The target was a bacterial EthD family reductase.

Target sequence: MVKIVWLLKKADHLTDEQFKNWWLESHVPVARTAPGLRKYVVNFGRPDSFAGKPTFDCEWDGVAEQWFESDEALNAAYSRQVSSEIRADTMAHVARLERLIVEELEIPII

Starting binder sequence: SAPLSPEQRRQVEAAIEFVREFERLVEEGKQAEARALVERAHAAGVISDGNAAEERWVITQYFDKGEKDILLPGP

Backbone model:
């Protein structure tokens, strides 16, 4: 099982609501069919105030978490030929995209 | 949920058309045309700074370094 985390900055011309609707209603129906994808979690940034105090703004609007069955499945899902239509749609709605393949370690809470 | 305005829809369609044309030019080995397309699209606001940087990196890998098997991951 291989986990990848995505950081997304929405395209400047979109509202937060339009970005969320695109991701859930247009992008996910296609992206969830990727070969070897086993779990997919979408996270939208929420306003925060940390007890009403100002804080430095986060520049990221969303986080995607995806679990693939293997490195081979991950590579096949992201080959240029397999993902070109998804890539075009993503570039049209996302101004900045970063990724991290992670080692997931669950820490028990007492 | 608010639908896209006509202007927003035009911007989305322009970005999609950019990606399709860029992919075609790269596959056909048209380095100078692909580079010119990236810079025109960026200057016109069709693609973001981040998108332009990624496509310039693709041109470098494909044409300057000879890497034809590039992974272009997405969420």
């Amino acid at each position: 099982m291989v986990k990848i985390v995505w950081l997304l900055k929405k395209a400047d011309h979109l509202t937060d609501e339009q970005f969320k609707n695109w991701w859930l209603e247009s992008h996910v129906p296609v992206a969830r069919t990727a070969p070897g994808l086993r779990k997919y979690v979408v996270n939208f940034g929420r306003p925060d105030s940390f007890a009403g105090k100002p804080t430095f703004d986060c520049e990221w609007d969303g986080v995607a978490e995806q679990w693939f069955e293997s490195d081979e499945a991950l590579n096949a899902a992201y080959s240029r030929q397999v993902s070109s239509e998804i890539r075009a749609d993503t570039m049209a709605h996302v101004a900045r995209l970063e990724r991290l393949i992670v080692e997931e370690l669950e820490i028990p809470i007492i | 949920s608010a639908p896209l305005s006509p202007e927003q829809r035009r911007q989305v369609e322009a970005a999609i058309e950019f990606v399709r044309e860029f992919e075609r030019l790269v596959e056909e080995g048209k380095q100078a045309e692909a580079r010119a397309l990236v810079e025109r699209a960026h200057a016109a606001g069709v693609i973001s700074d981040g998108n332009a940087a990624e496509e310039r990196w693709v041109i470098t890998q494909y044409f300057d370094k000879g890497e034809k098997d590039i992974l272009l991951p997405g969420p």

Nothing here was measured: every structure and every effect on binding is a computed prediction.

## Step 1: Gln11 to Ala

Introducing Gln11 to Ala gave no real shift in predicted binding, so the starting binder remained the working design. The glutamine, on the binder's first helix, had hydrogen-bonded to target His13. Alanine gave up that bond but still rested against the histidine, suggesting the bond was dispensable.

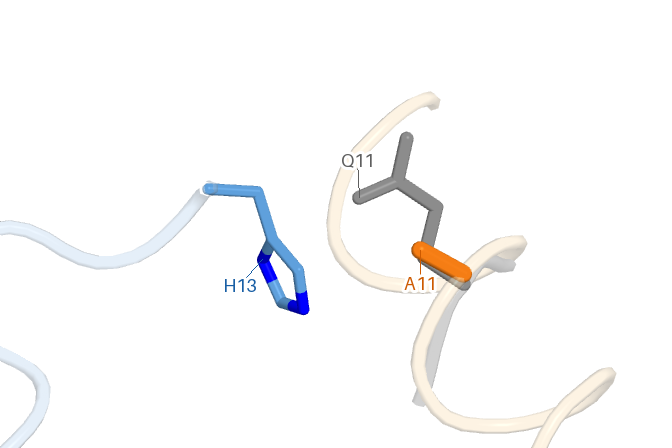
Gln11 to Ala, with the old side chain in gray, the new one in orange and target His13 in blue. These views use one predicted model apiece and draw its polar contacts as dashes; the discussion ignores those that don't recur across predictions.

## Step 2: Pro75 to Val

Pro75 to Val in the binder was expected to raise affinity, and it was kept. At the tip of the binder's tail, proline had leaned on target Trp6, Thr90 and Leu97. Valine nestled against target Trp6, Leu8 and His27, preserving a backbone hydrogen bond to His27. Its branched, nonpolar side chain may have fitted this pocket better. Binder Leu71 also gained contact with target Tyr78 and Arg99.

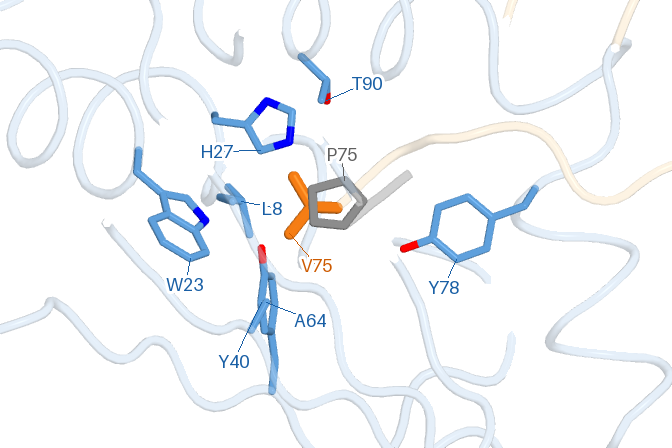
Pro75 to Val, among target residues including Leu8, Trp23, His27 and Thr90.

## Step 3: Asn51 to His

With Asn51 to His, the target was predicted to be held more weakly, and the mutation was dropped. From the binder's third helix, asparagine had touched target Met91 and hydrogen-bonded to the backbone of target Val94. Histidine lost the bond, while binder Phe18, Val19 and Glu55 all lost contact with Met91. The larger ring probably disturbed the cluster around that methionine.

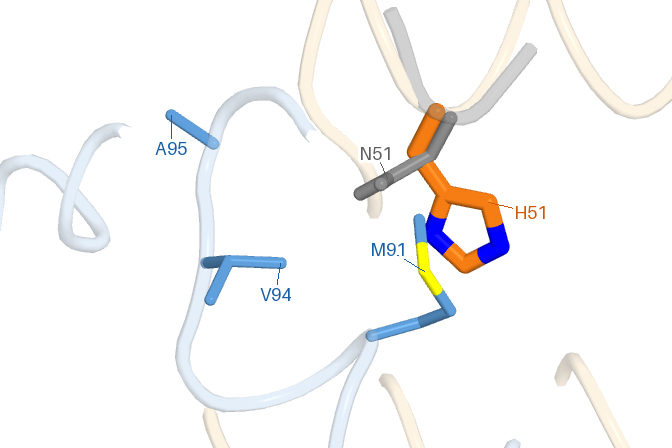
Asn51 to His, beside target Met91, Val94 and Ala95.

## Step 4: Leu71 to Met

Changing Leu71 to Met left predicted binding about the same, so leucine stayed. Both side chains reached from the tail to target Leu74, Tyr78 and Arg99. Methionine added target Trp6 but lost a backbone hydrogen bond to Arg99, apparently an even trade between two hydrophobic residues.

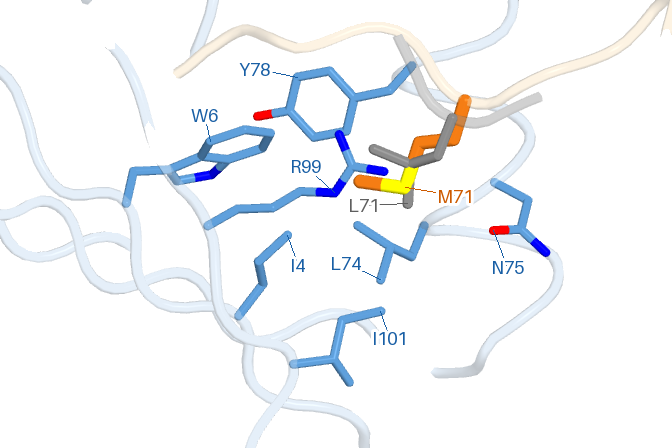
Leu71 to Met, near target Trp6, Leu74, Tyr78 and Arg99.

## Step 5: Leu72 to Arg

Leu72 to Arg in the binder's tail was expected to lower affinity and was set aside. Leucine had lain against target Arg80 and Arg87, whose long side chains offer some nonpolar surface. The new arginine preserved a backbone hydrogen bond with target Tyr78, but it brought a positive charge close to both target arginines, making repulsion the likely cause.

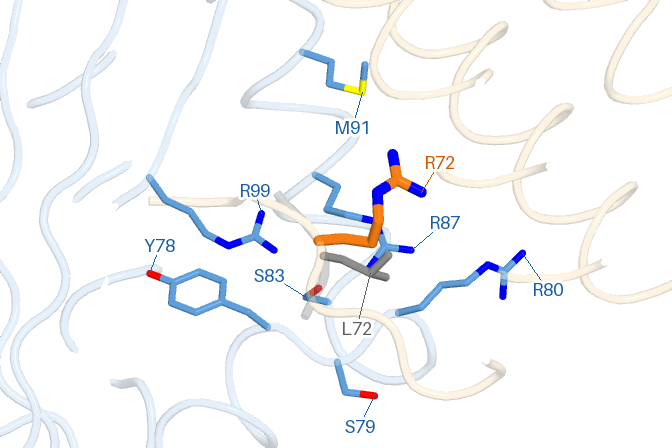
Leu72 to Arg, alongside target Tyr78, Arg80 and Arg87.

## Step 6: Gly50 to Gln

Had Gly50 to Gln been adopted, the modelled hold on the target would have weakened. Glycine, in the third helix, had only grazed target Ala95, whereas glutamine met target Arg96 and hydrogen-bonded to the backbone of Leu97. Losses elsewhere may have outweighed these gains, including the bond from binder Asn51 to target Val94 and the salt bridge from binder Glu23 to target Arg87.

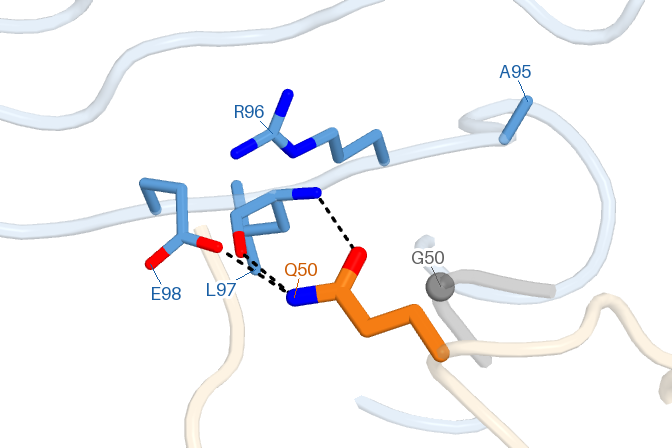
Gly50 to Gln, next to target Ala95, Arg96, Leu97 and Glu98.

## Step 7: Arg35 to Glu

Introducing Arg35 to Glu improved predicted binding, and it joined the working design. Neither residue, on the second helix, made lasting contact with the target. New contacts appeared elsewhere, such as binder Val19 with target Arg87 and binder Tyr62 with target Arg80, but no direct interaction explained the benefit of this charge reversal.

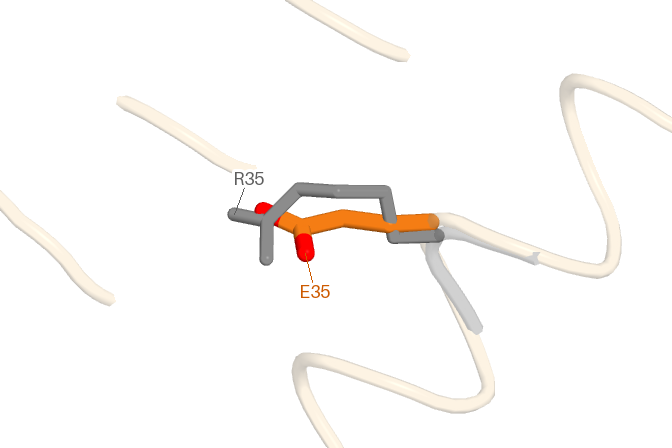
Arg35 to Glu, with no target residue close enough to be drawn.

## Step 8: Val19 to Arg and Asn51 to Leu

Together, Val19 to Arg and Asn51 to Leu were expected to lower affinity sharply, and neither was kept. On the first helix, arginine retained valine's contacts with target Ala88 and Met91 but lost the one with Arg87, a like charge. Leucine still touched Met91, but its side chain could not hydrogen-bond to target Val94. Either mutation, or both, could have been responsible.

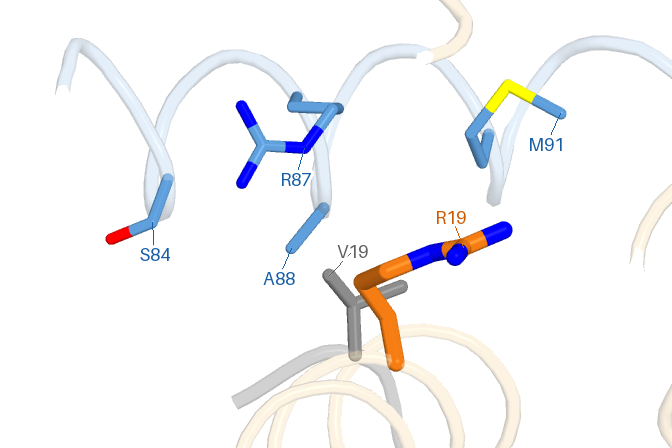
Val19 to Arg, facing target Ser84, Arg87, Ala88 and Met91.

## Step 9: Gln11 to Lys and Gly50 to Asp

With Gln11 to Lys and Gly50 to Asp, the target was predicted to be held more tightly, and both were carried forward. Lysine lay against target His13 as glutamine had. Aspartate reached target Arg96, where its negative charge may have been welcome, and unlike the glutamine tried at position 50 it spared binder Asn51's hydrogen bond. Neither mutation was tested alone, so the gain belonged to the pair.

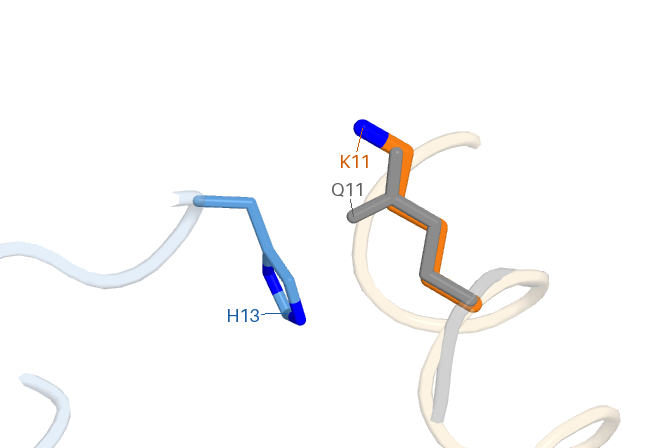
Gln11 to Lys, beside target His13.

## Step 10: Ile16 to Arg

Changing Ile16 to Arg brought a steep decline in predicted binding, so isoleucine stayed. It had extended from the first helix to cover target Ala88 and Ala92. Arginine left both alanines and formed a salt bridge with target Asp89. That charge pair was probably a poor substitute for a snug hydrophobic fit between helices.

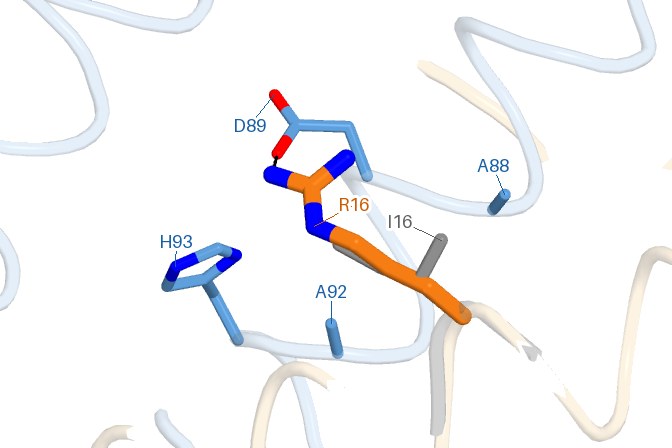
Ile16 to Arg, near target Ala88, Asp89, Ala92 and His93.

## Step 11: Ser1 to Asn and Leu71 to Tyr

Ser1 to Asn and Leu71 to Tyr were together expected to leave affinity about the same, and the working design did not change. At the binder's N-terminus, serine had touched target Asn21, while asparagine hydrogen-bonded to it and, through the backbone, to target Glu17. Tyrosine retained leucine's contacts with target Tyr78 and Arg99 but lost Ile4, Trp6 and Leu74. The two effects may have been small or may have cancelled.

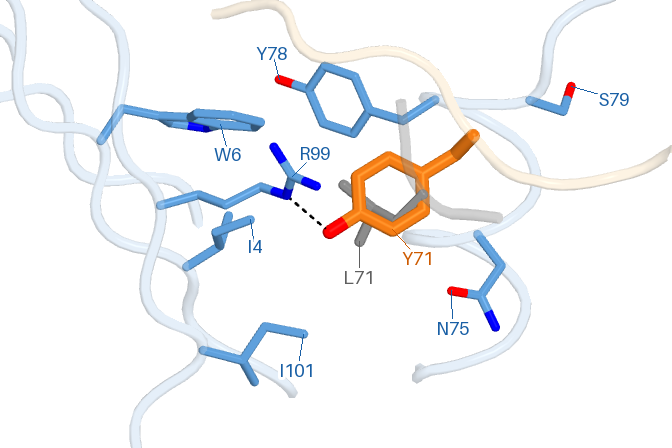
Leu71 to Tyr, with target residues including Ile4, Trp6, Tyr78 and Arg99.

## Step 12: Gly74 to Val

Had Gly74 to Val been adopted, the predicted hold on the target would have been far weaker. This tail glycine had only brushed the target. Valine pressed against target Tyr78 and Ile86, but binder Leu71 came away from target Trp6 and Leu74, and binder Tyr62 from target Arg80. The tail probably needed glycine's small size or backbone freedom to settle in place.

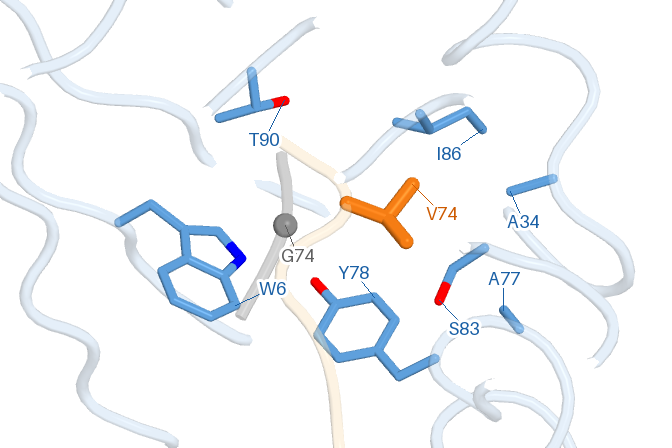
Gly74 to Val, among target Trp6, Tyr78, Ile86 and Thr90.

## Step 13: Gln8 to Tyr

Introducing Gln8 to Tyr caused a large drop in predicted binding, and it was discarded. From the first helix, glutamine had hydrogen-bonded to target Gln18 and the backbone of target His13. Tyrosine lay against target His13, Leu14 and His93, bonding to His93 instead, while binder Pro3 and Leu4 lost their hold on Gln18. The bulky ring seemed to break up a polar network anchoring this end of the binder.

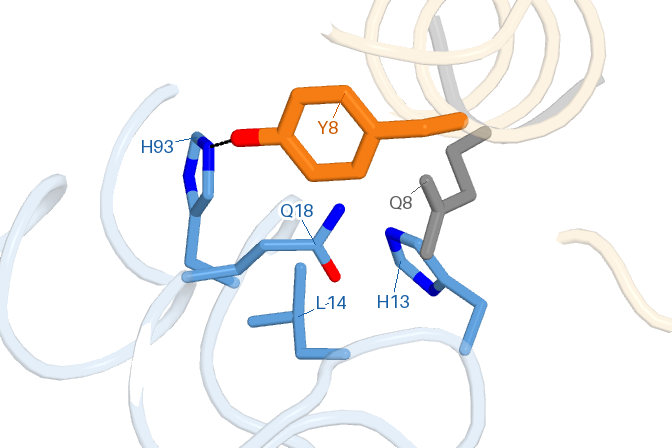
Gln8 to Tyr, next to target His13, Leu14, Gln18 and His93.

## Step 14: Ala15 to Gly

Ala15 to Gly in the binder's first helix was expected to lower affinity and was not kept. Alanine's methyl group had rested on target Ala92, which glycine hardly reached, and binder Phe18 also lost contact with target Met91. Besides leaving a gap, glycine may have made the helix less stable.

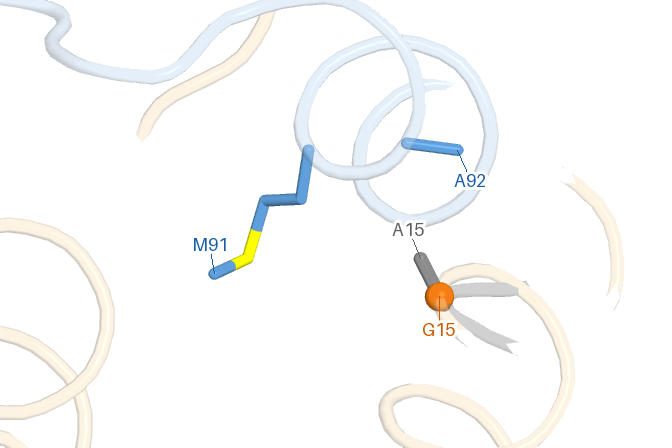
Ala15 to Gly, opposite target Met91 and Ala92.

## Step 15: Gln31 to Arg

With Gln31 to Arg, the target was predicted to be held about as tightly as before, so glutamine remained. The position lay on the second helix, and neither side chain engaged the target consistently.

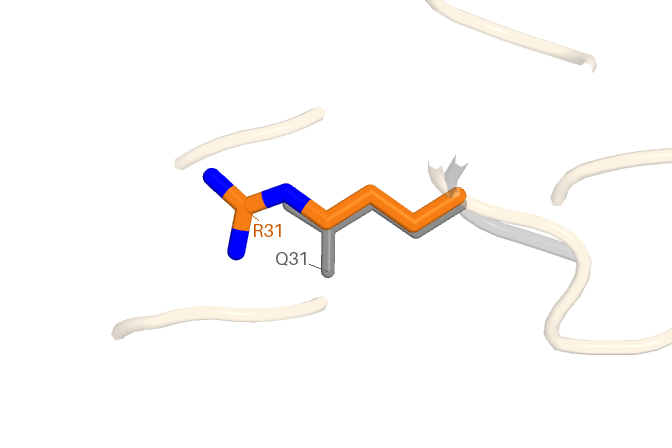
Gln31 to Arg, with no target residue near enough to appear.

## Step 16: Pro73 to Gly

Changing Pro73 to Gly improved predicted binding, and it entered the working design. Both residues only skimmed target Trp6, Arg87, Leu97 and Arg99, so the contacts did not explain the gain. One possibility is that removing proline's rigid ring let the tail sit with less strain.

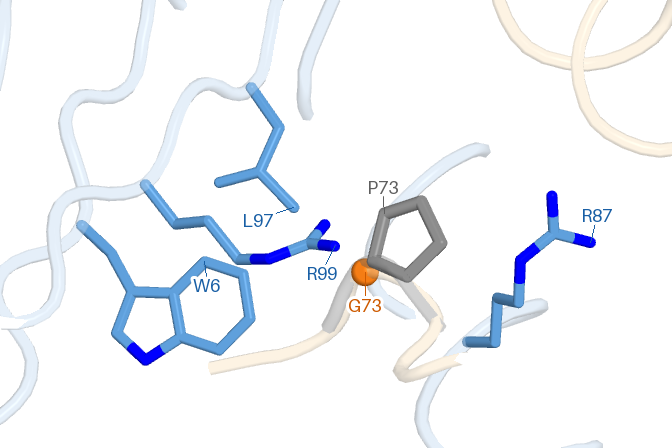
Pro73 to Gly, near target Trp6, Arg87, Leu97 and Arg99.

## Step 17: Leu71 to Asp

Leu71 to Asp in the binder was expected to lower affinity, and leucine was retained. Aspartate abandoned target Trp6, Leu74, Tyr78 and Arg99 for a hydrogen bond to target Ser83 and a salt bridge with Arg87. Binder Glu55 lost its own bridge to that arginine, and binder Leu72 lost its backbone bond with Tyr78. Since methionine and tyrosine had been tolerated, the position appeared to need a sizeable, largely nonpolar side chain.

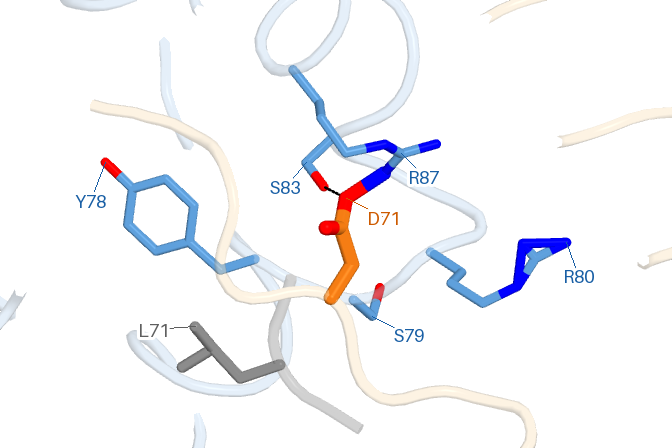
Leu71 to Asp, with the old binder laid onto the new pose, near target Tyr78, Ser83 and Arg87.

## The final design

The best design came from step 16 and was predicted to bind far better than the starting binder. It carried Gln11 to Lys, Arg35 to Glu, Gly50 to Asp, Pro73 to Gly and Pro75 to Val.

Final binder sequence: SAPLSPEQRRKVEAAIEFVREFERLVEEGKQAEAEALVERAHAAGVISDDNAAEERWVITQYFDKGEKDILLGGV

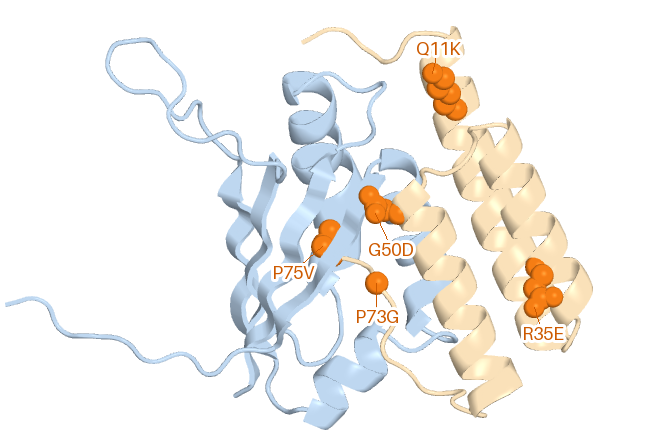
The whole final complex, with the target in pale blue, the binder in pale orange and the side chains that differ from the start as orange spheres.

## What this target wants from a binder

The predictions favored a tail that combined hydrophobic anchors with flexible links. Binder Val75 fitted against target Trp6 and Leu8, a large nonpolar residue at 71 covered target Tyr78, and Leu72 lay along target Arg80 and Arg87. Glycine was preferred at 73 and 74.

On the first helix, they favored nonpolar Ala15, Ile16 and Val19 against the patch formed by target Ala88, Met91 and Ala92. Polar anchors came from binder Gln8, bonded to target His13 and Gln18, and binder Asn51, bonded to the backbone of target Val94. Acidic side chains complemented the target's arginines, with binder Glu23 and Glu55 bridging to Arg87. Binder Asp50 sat beside target Arg96, though its benefit was seen only together with Lys11.

The predictions disfavored positive charge at binder positions 16 and 72, negative charge at 71, added bulk at 8, 51 and 74, and glycine at 15. A new salt bridge or hydrogen bond was generally not enough to improve predicted binding when it displaced these existing anchors.